The target is a bacterial cupin domain-containing protein, with this sequence: MKSAGKSQFQAAELDAVVAKAKAQSDGYAAEILRSELLSVGLYTLPAGGLDDQTPHDEDEVYYTVRGRSMFAVDGREHTVRPGTLLFVPARAEHRFHDIEDELVLIVFWAPPEGTGAATGNQ

The starting nanobody, numbered sequentially along its chain like the target, is: EVQLVESGGGLVQTGDSLRLSCAASGSDIRKLNSAWFRQAPGKQRELVARVTYTDIIDYADFAKVRFTISRDTAKQTVYLQMSSLRPEDTAVYYCAVMERIRRYWGQGTQVTVSS

Computed backbone of the complex, before any changes:
């Protein structure tokens, strides 16, 4: 019997993650941490920017480190400010909008980003 | 990993038409938001046209009349049909797609419009 792979301890510093993301991509998103059961990423949106993301098959939580905006999900509106925590269930359409100050968000995905479709809904 | 390859750029004259193509691989463009951007020398990259995964289309003001975005999901290709081209349309044109929160870019194709 083969045991499932075990995740190992990981640590990251947000300022370093932000700097690396801006050096290697469009500064939009980067994966920070990953295990078998979850992943953690960075998502940034500039002031006045458009959040044109597409739905996903994973549950997710946004934690707002910096910025101010509105957030739409399933026809409801919520105010976003530093410290705001948002749970978004799989497949829900959602977007940040009316971004007044650049958003810096930590995103938690369960299961890991991009893997939810493999489990299939019954 | 989504990969994008643009083609169809070139040198044309004012008033000409040109069709840009963007071949996508690594994901199904039916699940993606797709867009064309352009960047003229010394300027910031700007949106030209976007089509969402639900087929909602948006154009920049300068593109509304003269440019048409479309896609062929069987060929996994995004198109930009440009007509009545002007010297100010000279730029590198970039294909972009959005998958969840990740944006992917092609390497760009040069469009040069002479008088």
């Amino acid at each position: 019997m083969k045991s499932a792979g075990k995740s190992q301890f990981q640590a990251a510093e947000l300022d370093a993650v932000v700097a690396k993301a801006k050096a290697q991509s469009d500064g939009y998103a980067a994966e920070i941490l990953r295990s078998e059961l979850l992943s953690v990423g960075l998502y940034t949106l500039p002031a006045g920017g458009l959040d044109d993301q597409t739905p996903h098959d994973e549950d997710e939580v946004y934690y707002t480190v910096r910025g101010r905006s509105m957030f739409a999900v399933d026809g409801r509106e919520h105010t976003v400010r530093p410290g705001t925590l948002l749970f978004v269930p799989a497949r829900a359409e959602h977007r940040f909008h009316d971004i007044e100050d650049e958003l810096v968000l930590i995103v938690f995905w369960a299961p890991p980003e991009g893997t939810g479709a493999a489990t299939g809904n019954q | 990993e989504v990969q994008l390859v643009e083609s169809g750029g070139g040198l044309v004259q004012t008033g000409d038409s040109l069709r840009l193509s963007c071949a996508a691989s690594g994901s199904d463009i039916r699940k993606l938001n797709s867009a064309w951007f352009r960047q003229a020398p010394g300027k910031q990259r700007e949106l030209v046209a976007r089509v969402t995964y639900t087929d909602i289309i948006d154009y920049a003001d300068f593109a509304k009349v003269r440019f048409t975005i479309s896609r062929d999901t069987a060929k996994q290709t995004v198109y930009l049909q440009m007509s009545s081209l002007r010297p100010e349309d000279t730029a590198v044109y970039y294909c972009a797609v959005m998958e969840r929160i990740r944006r992917y870019w092609g390497q760009g194709t040069q469009v040069t419009v002479s008088s």

Nothing here is measured in a binding experiment, and every structure and outcome comes from a model that predicts structures.

What happens with the swap I101R? The binder's Ile101, in CDR3, rests against the target's Ala29, Tyr43, Gln53 and Trp109. This candidate is predicted to destabilize the complex severely, so the starting design remains the baseline. The model finds no reliable way to dock it, probably because a long, charged side chain is a poor match for a largely nonpolar patch.

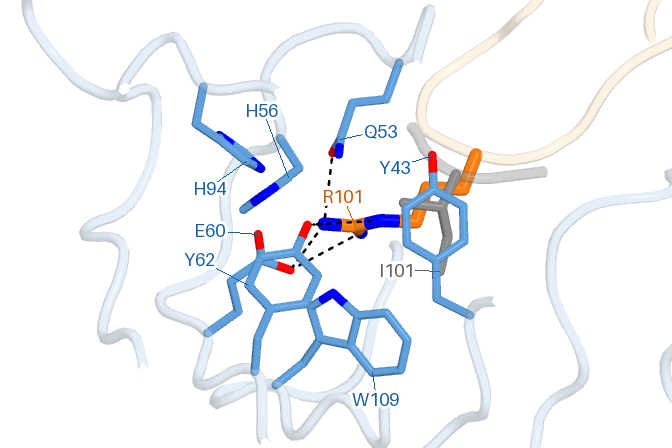
I101R near the target's Tyr43, Gln53 and Trp109, with the old side chain in gray, the new one in orange and target residues in blue. These views use one predicted model apiece and draw its polar contacts as dashes; the description keeps to bonds found in a majority of the models.

How does M98W fare? Met98, also in the binder's CDR3, lies against the target's Asp52 and Gln53. The candidate comes out far behind in the prediction and is dropped. Its placement on the target is uncertain, so no new contacts can be trusted. A broad, rigid indole may not fit where a slim, flexible chain does.

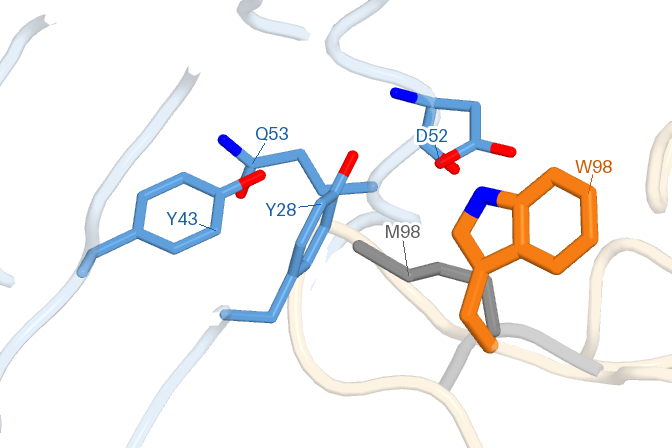
M98W laid onto the earlier design's pose, with the target's Tyr43, Asp52 and Gln53.

What about K31T, in CDR1? The binder's Lys31 only grazes the target's Thr54. Predicted affinity falls, and the baseline stands. The model no longer settles on a convincing arrangement of the two proteins, a result that the lysine's faint contact does not explain.

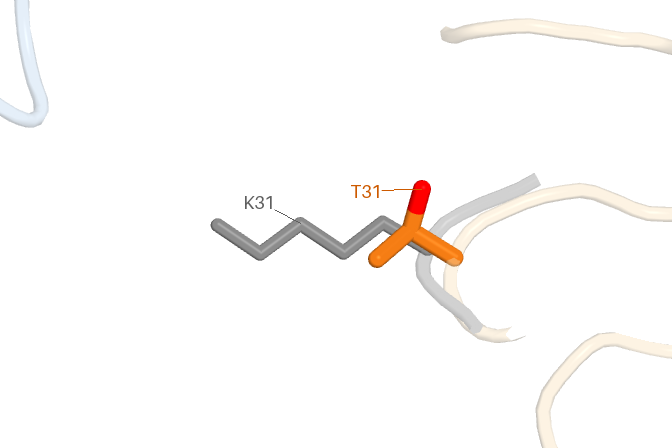
K31T, with no target residue close enough to be drawn.

What does T54R do? The binder's own Thr54, in CDR2, has no consistent contact with the target. The swap is predicted to stabilize the complex, and this candidate becomes the baseline. The new arginine lies against the target's Glu93 and forms a salt bridge with it. Its length and positive charge probably let it use an acidic partner that threonine cannot reach.

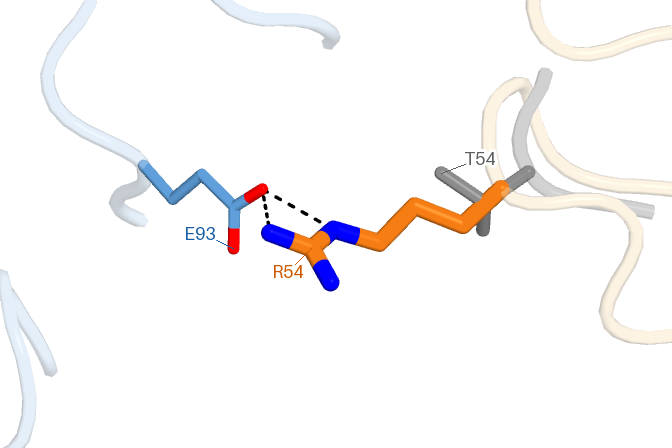
T54R beside the target's Glu93.

How does N33S affect the complex? In CDR1, the binder's Asn33 hydrogen-bonds to the backbone of the target's Asp52 and touches the target's Thr54. The candidate comes out ahead in the prediction, and the swap is carried forward. Serine keeps the backbone hydrogen bond and now sits against Asp52 itself, although the binder's Tyr53 loses its hydrogen bond to the target's Glu93. A smaller polar side chain may make the same bond with a snugger fit.

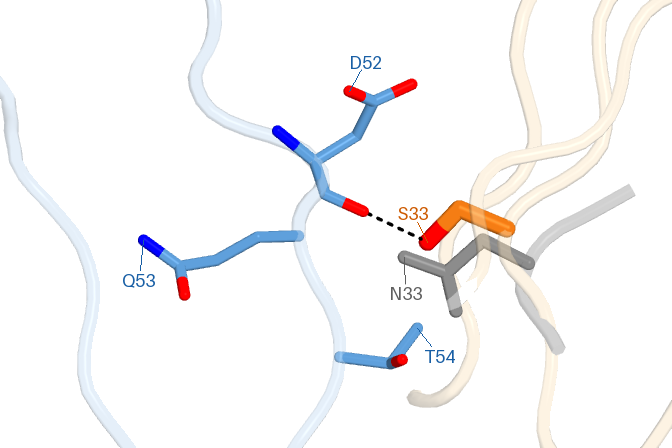
N33S with the target's Asp52, Gln53 and Thr54.

What follows from R102K? The binder's Arg102, in CDR3, leans on the target's Glu113 and forms a salt bridge with it. Predicted affinity falls, so arginine stays. Lysine makes no lasting contact with the target, and the binder's Arg100 loses touch with the target's Trp109. Charge alone seems insufficient here, and the pairing may need arginine's longer reach and broad guanidinium group.

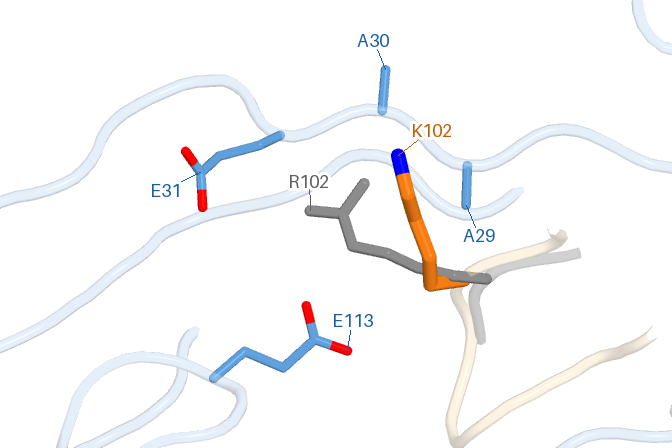
R102K with the target's Glu31 and Glu113.

What is the effect of R100Y? The backbone of the binder's Arg100, in CDR3, hydrogen-bonds with the target's Thr54. Its side chain lies along the target's His56, Trp109 and Glu113, making a salt bridge with the glutamate. This swap is predicted to destabilize the complex and is set aside. Tyrosine preserves the backbone bonds and touches the target's Pro55 and His56, but gives up Trp109 and Glu113. The ring's contacts apparently cannot make up for the lost charge pair and packing.

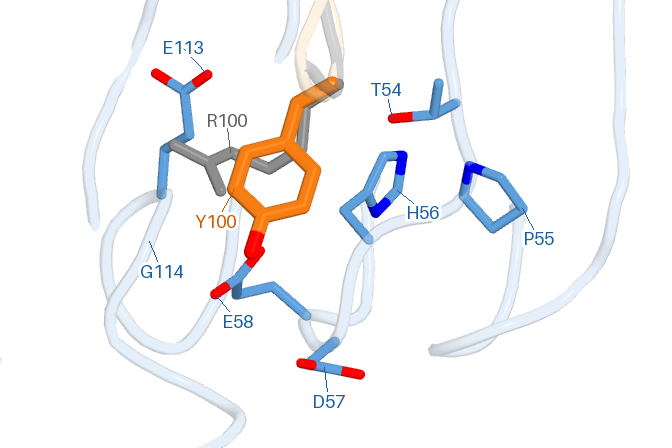
R100Y with the target's Thr54, Pro55, His56 and Glu113.

Where does E99D lead? Glu99, in the binder's CDR3, just brushes the target's Thr54. The candidate comes out behind in the prediction, leaving the baseline as it is. Aspartate touches Thr54 just as lightly. Elsewhere the binder's Asp58 gains contact with the target's Leu50, while the binder's Arg100 stops packing against the target's Trp109 and Glu113. The cost may be indirect, with the shorter side chain altering how the loop presents its neighbor.

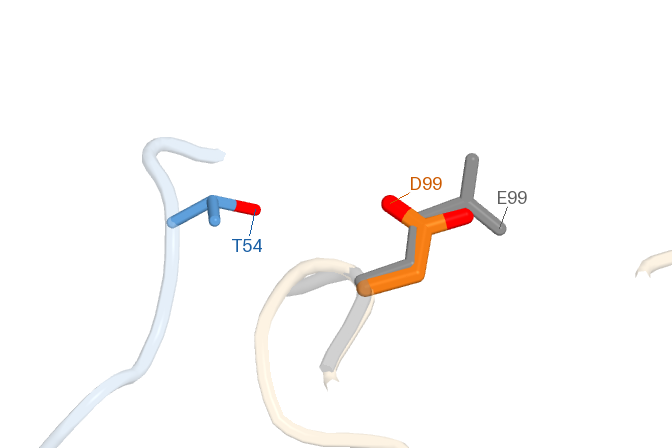
E99D near the target's Thr54.

And R100L? This swap again replaces the binder arginine that bonds through its backbone to the target's Thr54, touches His56 and Trp109, and pairs with Glu113. Predicted affinity falls sharply, and the candidate is discarded. Leucine retains the backbone bonds and the His56 contact but leaves Trp109 and Glu113, and the binder's Arg102 also stops packing on Glu113. Together with the tyrosine result, this suggests that the position needs a long, positive side chain as well as its backbone bonds.

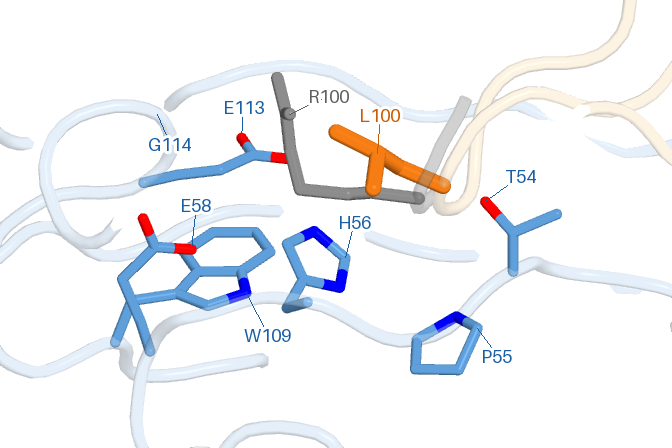
R100L with the target's Thr54, His56, Trp109 and Glu113.

What does the model make of I101Y? The binder's Ile101 sits among the target's Ala29, Tyr43, Gln53 and Trp109. The candidate trails far behind in the prediction, so isoleucine is retained. Tyrosine still meets Ala29 and Trp109 and reaches the target's Glu113, but loses Tyr43 and Gln53. The binder's Met98 also parts from Tyr43, and its Arg100 no longer packs on Trp109 or Glu113. Since arginine fares badly here too, the site probably suits a compact, nonpolar side chain.

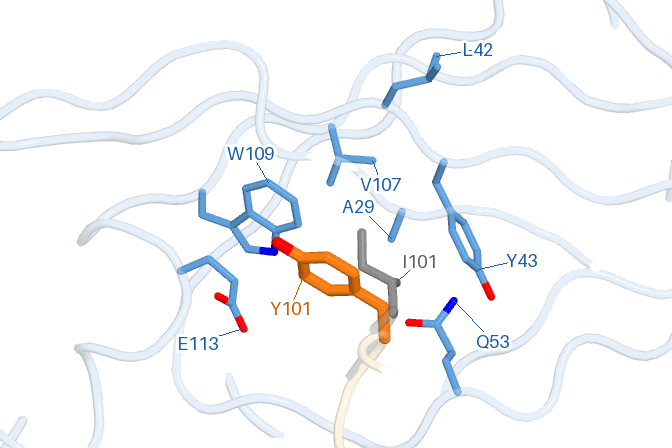
I101Y with the target's Ala29, Tyr43, Gln53, Trp109 and Glu113.

What comes of R50V, in CDR2? The binder's Arg50 lies against the target's Leu50 and Asp52, with a hydrogen bond to the leucine's backbone and a salt bridge to the aspartate. Predicted affinity is essentially unchanged, and the baseline keeps its arginine. Valine touches both residues but makes neither polar bond. Arginine's bonds may bring little net benefit, perhaps because they barely repay the cost of confining a bulky charged group and stripping away its water.

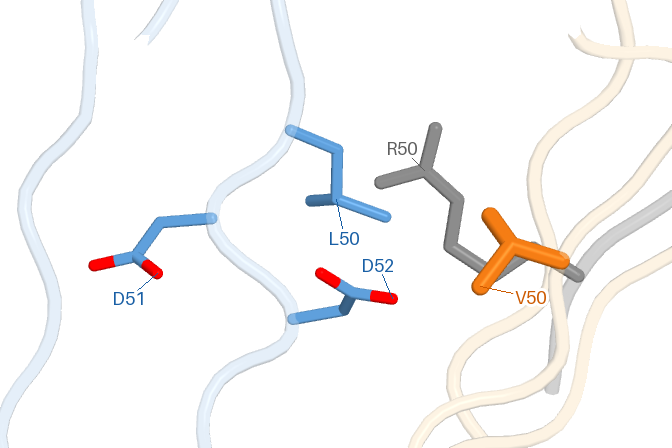
R50V with the target's Leu50 and Asp52.

How does S33A compare with the baseline? The binder's Ser33 nestles against the target's Asp52 and hydrogen-bonds to its backbone. The swap is predicted to destabilize the complex and is not kept. Alanine still touches Asp52 but has no hydroxyl to make the bond. Asparagine and serine both supply it, so the advantage of serine likely lies in combining that bond with small size.

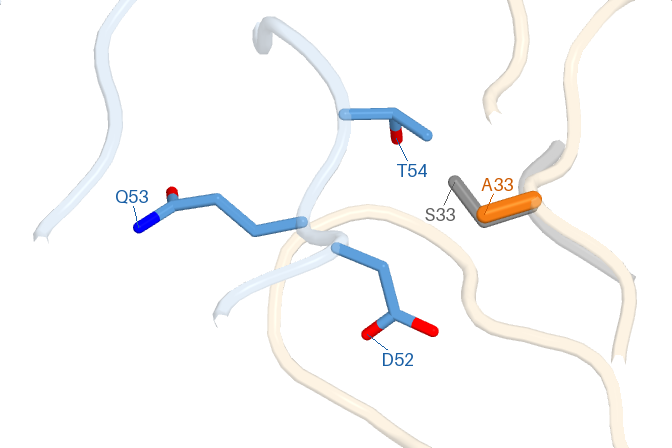
S33A with the target's Asp52, Gln53 and Thr54.

What happens with Y53G? The binder's Tyr53, in CDR2, spreads across the target's Thr54, Pro55 and Glu93. Predicted affinity falls steeply, and the tyrosine stays. The model cannot place this candidate with confidence. Glycine removes the whole aromatic surface and makes the backbone more flexible, and either change could undermine the fit.

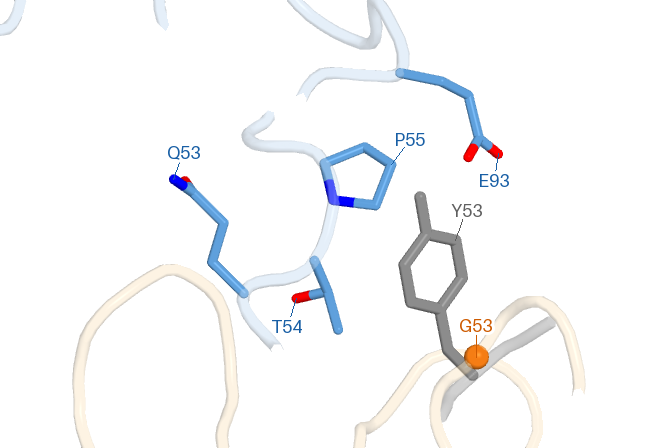
Y53G with the target's Thr54, Pro55 and Glu93.

What about R50K? The binder's Arg50 touches the target's Leu50 and Asp52, bonding to the backbone of the first and pairing with the charge of the second. This candidate comes out ahead in the prediction and takes over as the baseline. Lysine preserves those interactions and adds a salt bridge to the target's Asp26. The binder's framework residue Phe37 now meets Asp26, and its Thr52 meets Leu50 and Asp52. Lysine's smaller charged tip may fit between the aspartates and let the surfaces close, a benefit that neither arginine nor valine offers.

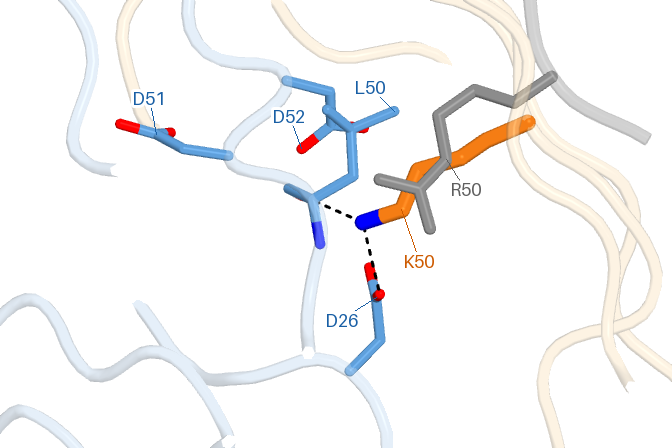
R50K with the target's Asp26, Leu50 and Asp52.

How does T52I turn out? In this baseline, the binder's Thr52 in CDR2 rests on the target's Leu50 and Asp52. Predicted affinity falls, so threonine is kept. Isoleucine touches only Asp52. The binder's Ile56 loses the target's Leu50, while its Phe37 contact and Lys50 salt bridge with the target's Asp26 both disappear. The larger, nonpolar side chain may wedge this closely fitted region apart.

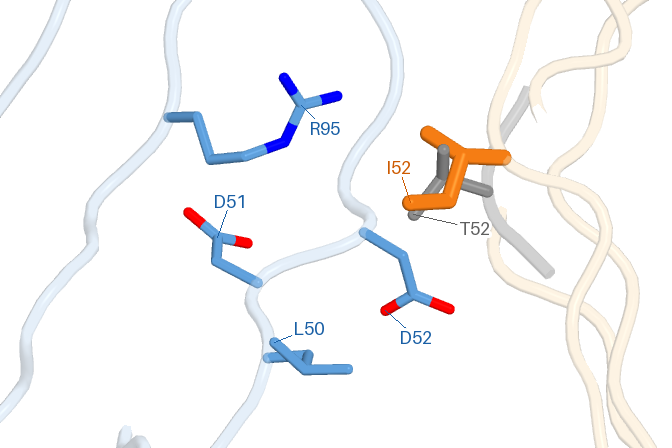
T52I with the target's Leu50 and Asp52.

What does M98R do? The binder's Met98 now contacts the target's Tyr43, Asp52 and Gln53. The swap is predicted to stabilize the complex and joins the baseline. Arginine stays against Asp52 and Gln53 and adds a salt bridge to Asp52. The Tyr43 contact goes, as does a salt bridge between the binder's Arg102 and the target's Glu31. Unlike tryptophan, arginine is flexible, which probably lets it follow methionine's path while bringing a positive charge to the aspartate.

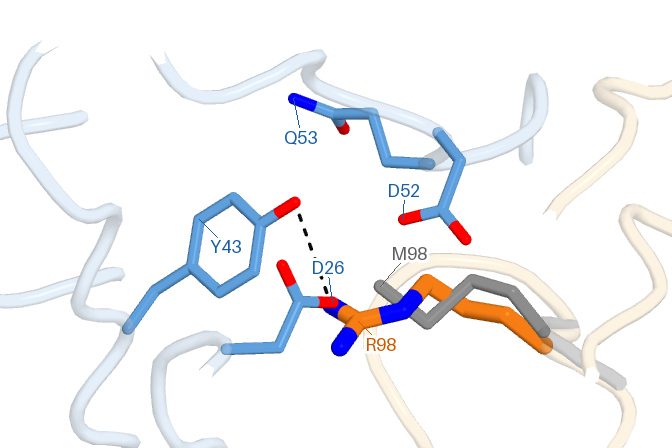
M98R with the target's Tyr43, Asp52 and Gln53.

Which design is best overall? It is the candidate carrying N33S, R50K, T54R and M98R, which comes out far ahead of the start in the prediction and has a confidently modelled interface.

Its sequence is: EVQLVESGGGLVQTGDSLRLSCAASGSDIRKLSSAWFRQAPGKQRELVAKVTYRDIIDYADFAKVRFTISRDTAKQTVYLQMSSLRPEDTAVYYCAVRERIRRYWGQGTQVTVSS

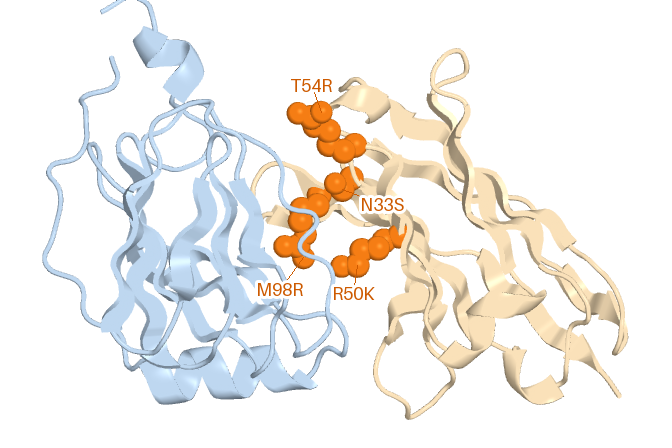
The whole final complex, with the target in pale blue, the binder in pale orange and the side chains that differ from the start as orange spheres.

What does this target want from a binder? The predictions favor positive side chains placed to meet its acidic residues. The binder's Lys50 and Arg103 pair with the target's Asp26 and Asp52, Arg98 with Asp52, Arg54 with Glu93, and Arg100 and Arg102 with Glu113. Shape matters along with charge, since lysine is preferred at binder position 50 and arginine at 102.

Around those pairs, the predictions favor compact, nonpolar Ile101 against the target's Ala29, Tyr43, Gln53 and Trp109, and the ring of Tyr53 over the target's Thr54 and Pro55. They also favor a small hydrogen-bonding residue at binder position 33 and a modest side chain such as threonine at 52. The binder's framework adds to the modelled interface through Phe37, Gln44 and Leu47, which meet the target between Lys22 and Asp26, though no swap tests them.

The predictions argue against charge or a large ring at binder position 101, a bulky ring at 98, neutral replacements at 100, and removal of the side chain at 53 or the hydroxyl at 33. They also favor keeping the binder's Lys31 and Glu99, where swaps lower predicted affinity even though both residues hardly contact the target.